The target was a bacterial protein containing a polymerase beta nucleotidyltransferase domain. Its site combined helices bearing aromatic and aliphatic side chains with adjoining strands and loops bearing several aspartates.

Target sequence: MKGSQAKILEKSRPQTSVLDYSREELVALLREKLAAHPDVVQAFLHGSVAGGRAGAWSDLDLIIVARTAEPFIERARAFFNILEIGIPADILVYTPDEFAAMRALTTGFWKGFRENHIQLV

The binder was a nanobody, which began as: QVQLVETGGGLVQAGGSLRLSCAASGNTFPIMLMGWYRQAPGKQRELVAAIFDAGVPNYADSVQGRFTISRDNAKNAVYLQMNSLTPEDTAVYFCNAAKHSEYRRGSLEAYWGQGTQVTVSS

Backbone model:
């Protein structure tokens, strides 16, 4: 007989969750936070929340298209005001030229994005 | 999980050229961004150049026009052609890669090589 696997039973949820809001409420909150950023040209919610598959622990998955001179891996910190909503967020920031080129890729990430997202800006 | 191996560093006279190469191994998911950072003694690490899997490059102002980044997506390899080198280009050059997480697709995983020394003598 093989040893038993430890089973983690979740007995609580995060203090603030995507499930505490309607879709419309989340969009309004995100738009409010994005309004502080005049260099944003487009922004999108994607992933499980946009697809209606969110659980209590789901992150907000965001793509932001903005004019910036920052290196890619440093860009997200300018948008940390979004974290004031109280829900963890995965933030990817592209320039307009980068986004135009990247969204045409046939990889699974970009195929999923084209199939399911909510435009915020 | 992903391992990055740099080659091509060394000693070169001012005005000369070097070509850096970096290959990623152990990867099972497309690498979105590959590039090079450098760090000179007593200075902060700085971006040199990066290139997306779509082929869009970015360059630091200090290397624009002298350095050319390219990549081979089939090999998961990135190359930096460095021309017109000056002593100010002396640094350890680090390969960098970022990919979307296989577990959580909205997050990024970043990987770094151990670095290769480039020394430009006057």
């Amino acid at each position: 007989m093989k040893g038993s696997q430890a089973k983690i039973l979740e007995k609580s949820r995060p203090q603030t969750s995507v499930l505490d809001y309607s879709r419309e409420e989340l969009v309004a909150l995100l738009r409010e936070k994005l309004a502080a950023h005049p260099d944003v040209v487009q922004a999108f919610l994607h992933g499980s929340v946009a697809g209606g598959r969110a659980g209590a622990w789901s992150d907000l998955d965001l793509i932001i298209v903005a004019r910036t001179a920052e290196p890619f891996i440093e860009r997200a910190r300018a948008f940390f005001n979004i974290l004031e909503i109280g829900i963890p967020a995965d933030i990817l920031v592209y320039t307009p030229d980068e986004f135009a080129a990247m969204r045409a890729l046939t990889t699974g990430f970009w195929k999923g994005f084209r199939e399911n997202h909510i435009q915020l800006v | 999980q992903v391992q990055l191996v740099e080659t091509g560093g060394g000693l070169v006279q001012a005005g000369g050229s070097l070509r850096l190469s970096c290959a990623a191994s152990g990867n099972t998911f497309p690498i979105m961004l590959m590039g090079w950072y450098r760090q000179a003694p007593g200075k902060q690490r700085e971006l040199v150049a990066a290139i997306f899997d779509a082929g869009v490059p970015n360059y630091a102002d200090s290397v624009q026009g002298r350095f050319t980044i390219s990549r081979d997506n089939a090999k998961n390899a990135v190359y930096l052609q460095m021309n017109s080198l000056t002593p100010e280009d002396t640094a350890v050059y680090f390969c960098n890669a970022a990919k979307h997480s296989e577990y959580r697709r909205g997050s990024l995983e970043a990987y770094w090589g151990q670095g290769t020394q480039v020394t430009v003598s006057s």

Numbering is sequential along each chain and follows no antibody scheme. Binding was never measured, and all structures and outcomes here are computed predictions.

In the first trial, the binder replacements Asp53Ser, Ala54Ser and Leu108Lys greatly decreased predicted affinity. Ala54, in CDR2, had rested against target Ala101, Met102 and Leu105, and Leu108, in CDR3, against target Phe72 and Leu92. Polar groups probably suited these greasy surfaces poorly, although no reliable pose emerged. The starting design remained the incumbent, the best so far.

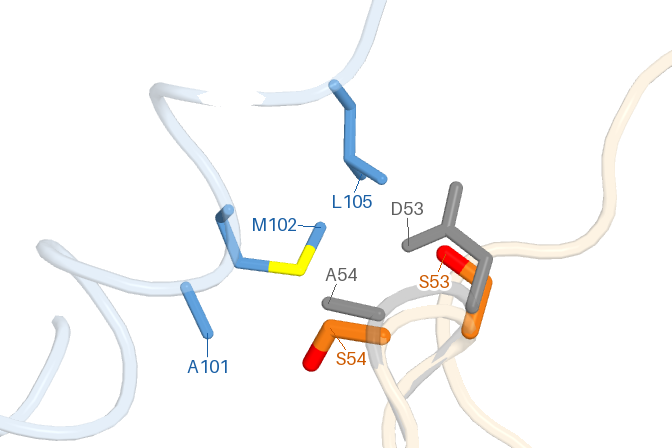
Ala54Ser and Asp53Ser near target Ala101, Met102 and Leu105, with old side chains gray, new ones orange and target residues blue. Throughout, dashed lines are the polar contacts of just the one model drawn; only those that persist from model to model count as bonds in the text.

With Arg104Tyr, Arg105Ala and Gly106Ala in CDR3, predicted affinity was lower. Arg104 had formed salt bridges with target Asp59 and Asp90, while Arg105 had lain against target Phe109 and hydrogen-bonded to the neighboring Gly108 backbone. Neither successor held a stable contact, suggesting a cost to stripping positive charge from this loop.

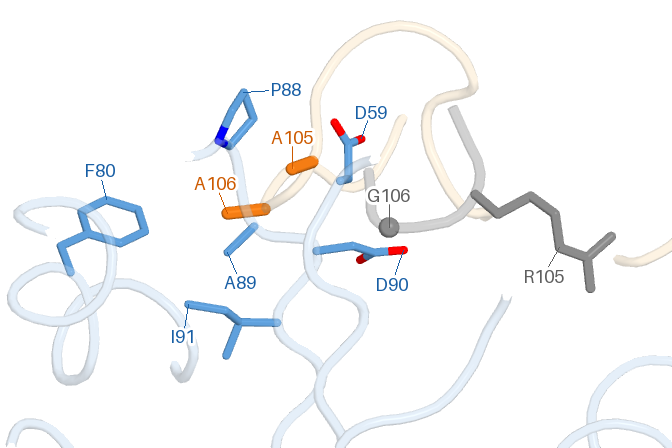
Gly106Ala and Arg105Ala near target Asp59, Asp90 and Ile91, with the old binder superposed on the new pose.

Arg104Pro with Gly106Phe was predicted to be deleterious. Proline forfeited the salt bridges, and the phenylalanine only grazed target Asp61 and Asp90, whose carboxylates offer little to a nonpolar ring.

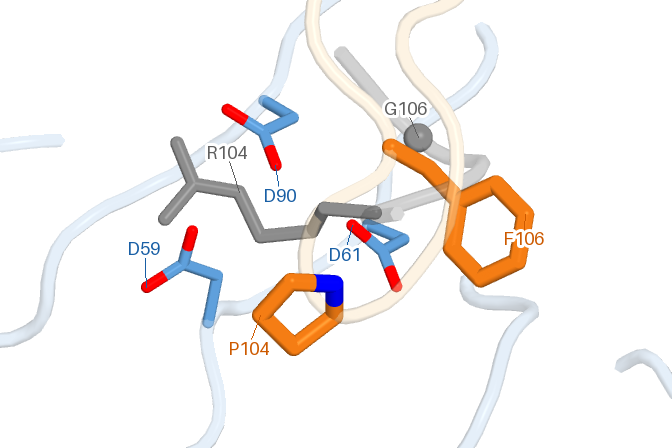
Gly106Phe and Arg104Pro beside target Asp59, Asp61 and Asp90.

Met32Tyr and Leu108Trp sharply decreased predicted affinity. Met32, in CDR1, had fitted among target Phe72, Tyr94 and Met102, with binder Leu108 also meeting Phe72. The larger, stiffer side chains may have crowded this patch, but the complex could not be modelled reliably.

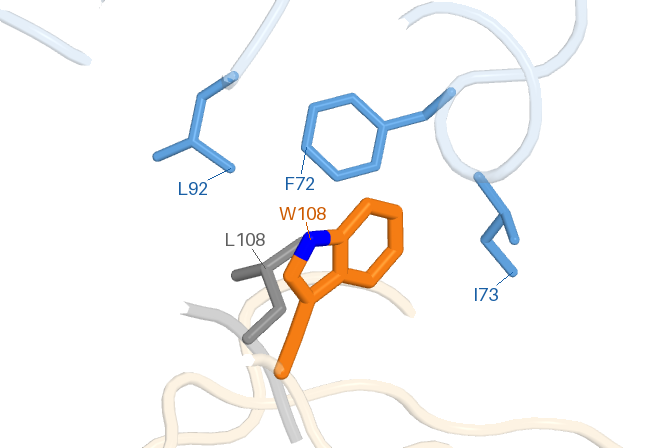
Leu108Trp beside target Phe72, Ile73 and Leu92.

The variant carrying Phe52His and Arg104Trp scored far below the incumbent. Phe52, in CDR2, had nestled among target Phe72, Tyr94, Glu98 and Met102. Histidine offered a smaller, more polar ring, and tryptophan could not form salt bridges. Either change might explain why no dependable pose was found.

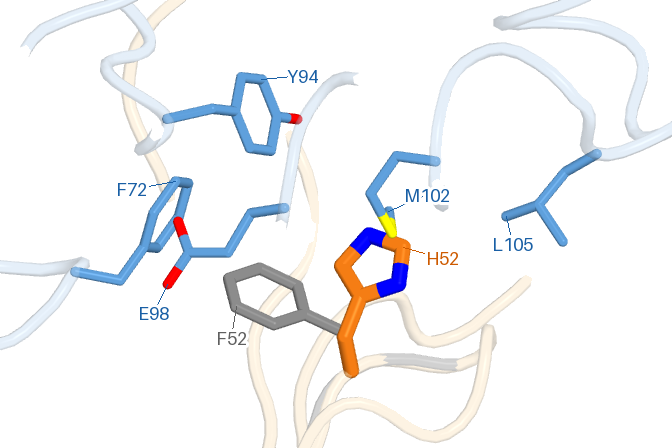
Phe52His, superposed on the earlier pose, among target Phe72, Tyr94, Glu98 and Met102.

Asn58His in CDR2 and Ser107Arg in CDR3 together decreased predicted affinity. Asn58 had brushed target Arg75 and Glu98, whereas histidine brushed only Arg75. Arg107 turned a marginal contact with target Asp90 into a salt bridge, so the contacts did not readily explain the decline.

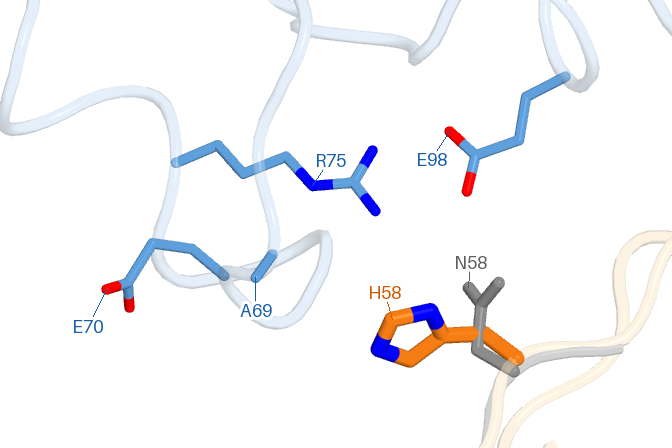
Asn58His near target Arg75 and Glu98.

For Phe52Ala with Arg104Ser, predicted affinity was much lower. The binder's placement became uncertain, plausibly because these short side chains supplied neither a ring for the hydrophobic patch nor a charge for the aspartates.

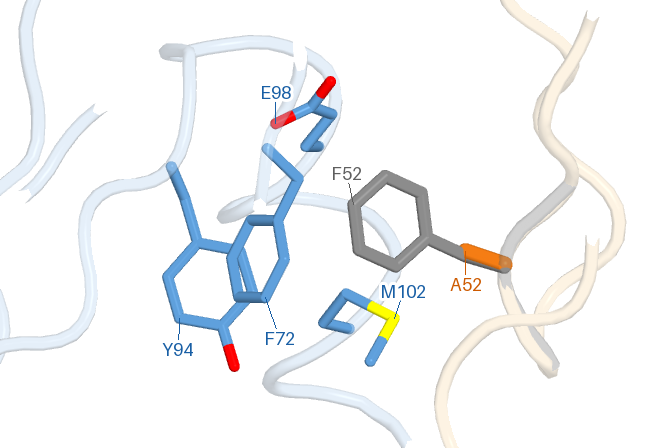
Phe52Ala, superposed on the earlier pose, facing target Phe72, Tyr94, Glu98 and Met102.

Arg104Lys with Gly106Ser increased predicted affinity, and this variant became the incumbent. Lysine kept the salt bridges to target Asp59 and Asp90 and added one to Asp61. Where glycine had scarcely reached the target, serine lay against Asp61 and hydrogen-bonded to it. An ammonium group and a hydroxyl both complement carboxylates, so either replacement may have helped.

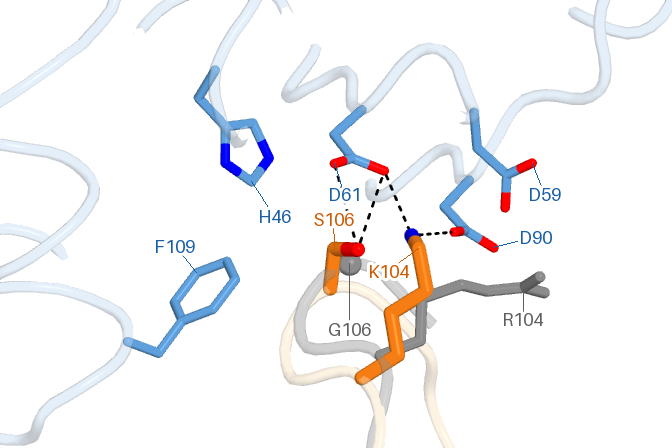
Arg104Lys and Gly106Ser beside target Asp59, Asp61 and Asp90.

Leu33Met and Asn58Lys were predicted to be strongly deleterious. In CDR1, methionine met target Phe72 as leucine had. Asn58, which in the new incumbent hydrogen-bonded to target Glu98, gave way to a lysine that formed salt bridges with target Asp97 and Glu98 and a hydrogen bond with Thr95. Elsewhere the binder gained some packing, but its Lys104 lost the bridges to target Asp61 and Asp90. These mixed changes left the size of the decline unexplained.

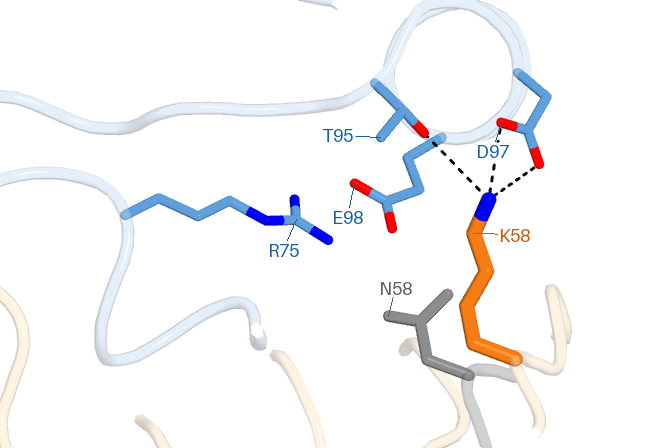
Asn58Lys near target Thr95, Asp97 and Glu98.

With Phe52Val and Lys104Asn, predicted affinity decreased steeply, and no credible pose was obtained. Valine, though hydrophobic, probably could not fill the space left by the ring, while neutral asparagine could not reproduce lysine's salt bridges.

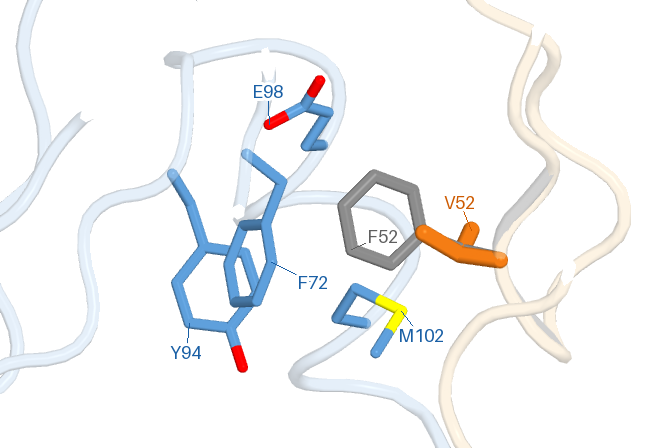
Phe52Val, superposed on the earlier pose, among target Phe72, Tyr94, Glu98 and Met102.

The pair Lys104Tyr and Ser106Asp scored far below the incumbent. Tyrosine found no lasting partner, and aspartate gave up serine's hydrogen bond to target Asp61, merely skimming Asp90. Binder Ser107 also lost a hydrogen bond to target Asp90. Removing a positive charge and adding a negative one probably made the loop a poor match for this acidic surface.

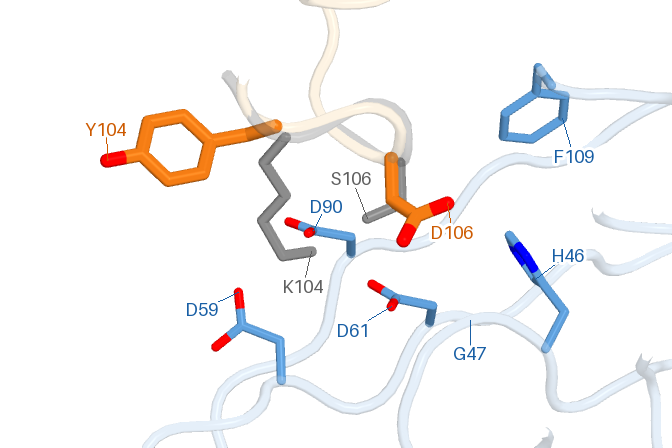
Ser106Asp and Lys104Tyr near target Asp59, Asp61 and Asp90.

After Asn58Arg and Arg105Lys, predicted affinity was far lower. Asn58 had hydrogen-bonded to target Glu98, whereas binder Arg105 by then only grazed target Phe109. Arginine may have been too long for position 58, but without a trustworthy pose the cause stayed open.

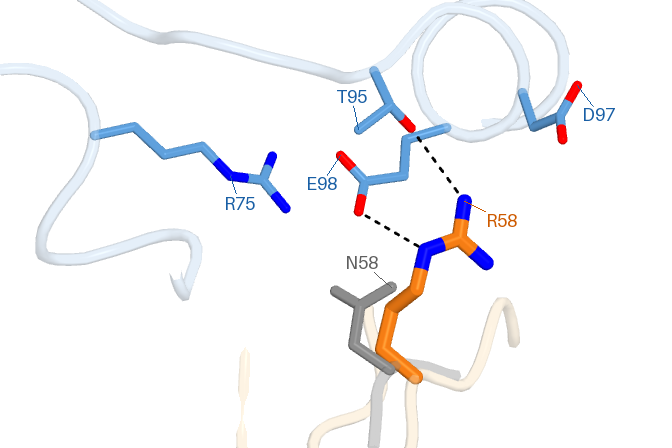
Asn58Arg near target Arg75, Thr95, Asp97 and Glu98.

Arg105Lys combined with Leu108Phe was predicted to be beneficial, and both were carried forward. Lys105 settled against target Asp61. Phe108 retained leucine's contact with target Phe72 and exchanged Leu92 for Ile73, a nonpolar setting suited to a ring. Binder Met32 and His100 gained contacts with target Tyr94, and His100 also with Trp110, although binder Lys104 lost its bridges to target Asp61 and Asp90. Better packing may have outweighed that loss. Since Lys105 was tolerated here, Asn58Arg seemed the likelier liability in the preceding trial.

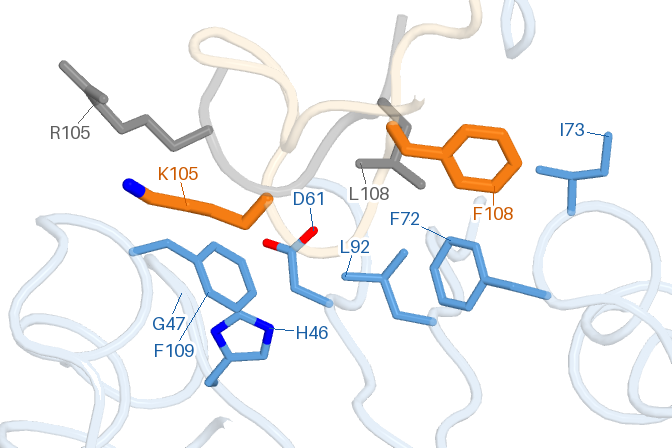
Leu108Phe and Arg105Lys with target Asp61, Phe72, Ile73 and Leu92.

Phe52Ile with Lys105Asn greatly decreased predicted affinity and left the binding geometry unresolved. Branched isoleucine may have been a poor substitute for a flat ring beside target Phe72 and Tyr94, while asparagine removed a positive charge next to target Asp61.

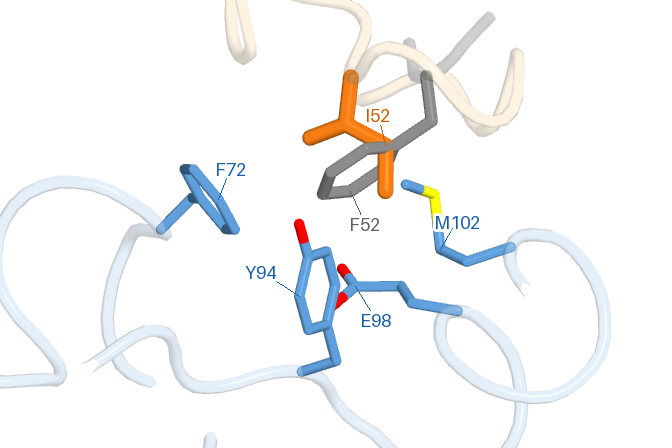
Phe52Ile among target Phe72, Tyr94, Glu98 and Met102.

The design with Ala54Gly and Ser106Arg scored far below the incumbent. Ser106 had become closely enclosed, hydrogen-bonding to target His46 and the backbones of Leu62 and Ile91. Arginine, presumably too large for that niche, kept only a glancing contact with target Asp90. Glycine surrendered most of alanine's packing against target Ala101, Met102 and Leu105. Binder Met32 and His100 also lost contacts, although its Ser107 gained a hold on target Ile91.

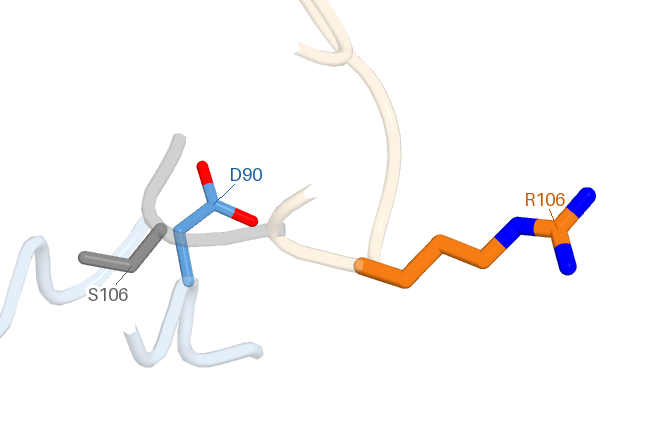
Ser106Arg near target Asp90, with the old binder superposed on the new pose.

With Asp53Glu, His100Phe and Lys104Arg, predicted affinity was higher, and all three were kept. In CDR2, the longer Glu53 rested on target Met102 and Leu105, which aspartate had hardly reached. In CDR3, Phe100 gave up histidine's hydrogen bond to target Tyr94 but kept Phe109 and Trp110 and added Leu92, hydrophobic neighbors suited to its ring. Arg104 restored a salt bridge with target Asp90. Binder Lys105 also gained target His46 and Gly47, while binder Met32 lost target Met102. No single replacement could be credited.

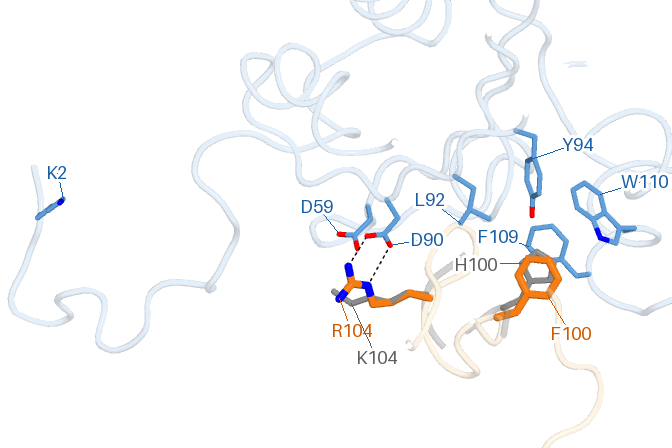
His100Phe and Lys104Arg with target Asp90, Leu92, Tyr94, Phe109 and Trp110.

This last variant was the best overall, with a confidently modelled interface and predicted affinity far higher than at the start. It carried Asp53Glu, His100Phe, Arg105Lys, Gly106Ser and Leu108Phe, position 104 having returned to arginine.

Final sequence: QVQLVETGGGLVQAGGSLRLSCAASGNTFPIMLMGWYRQAPGKQRELVAAIFEAGVPNYADSVQGRFTISRDNAKNAVYLQMNSLTPEDTAVYFCNAAKFSEYRKSSFEAYWGQGTQVTVSS

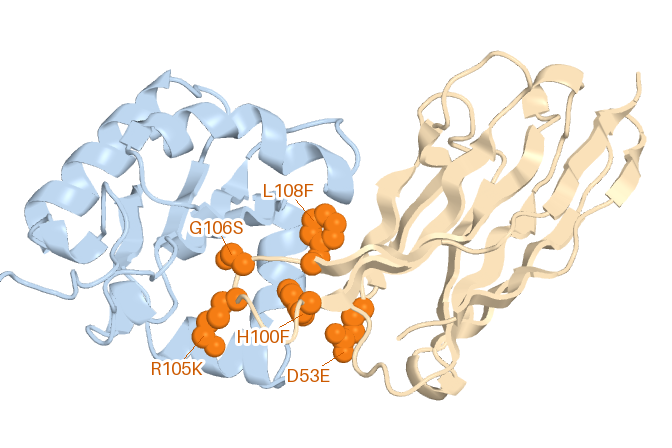
The final complex, with the target pale blue, the binder pale orange and side chains that differ from the start as orange spheres.

The predictions favored a binder that served both a hydrophobic and an acidic surface, although grouped replacements made each positional preference an inference. On the hydrophobic side, they favored phenylalanine at binder positions 52, 100 and 108, against the target's aromatic and aliphatic residues. Binder Met32, Leu33 and the small Ala54 supported this packing, as did Glu53 and framework Tyr37, Leu47 and Trp112. Facing the target's aspartates, they favored arginine or lysine at binder positions 104 and 105 and a small hydrogen-bonding serine at 106.

Predicted affinity was lower in every variant that replaced binder Phe52, Ala54 or Asn58, removed the charge at 104 or 105, put a bulky or acidic residue at 106, or placed lysine or tryptophan at 108. Nor were new salt bridges at 58 or 107 enough to improve a design. The predictions favored close nonpolar packing beside a positively charged CDR3 that fitted snugly against the aspartates.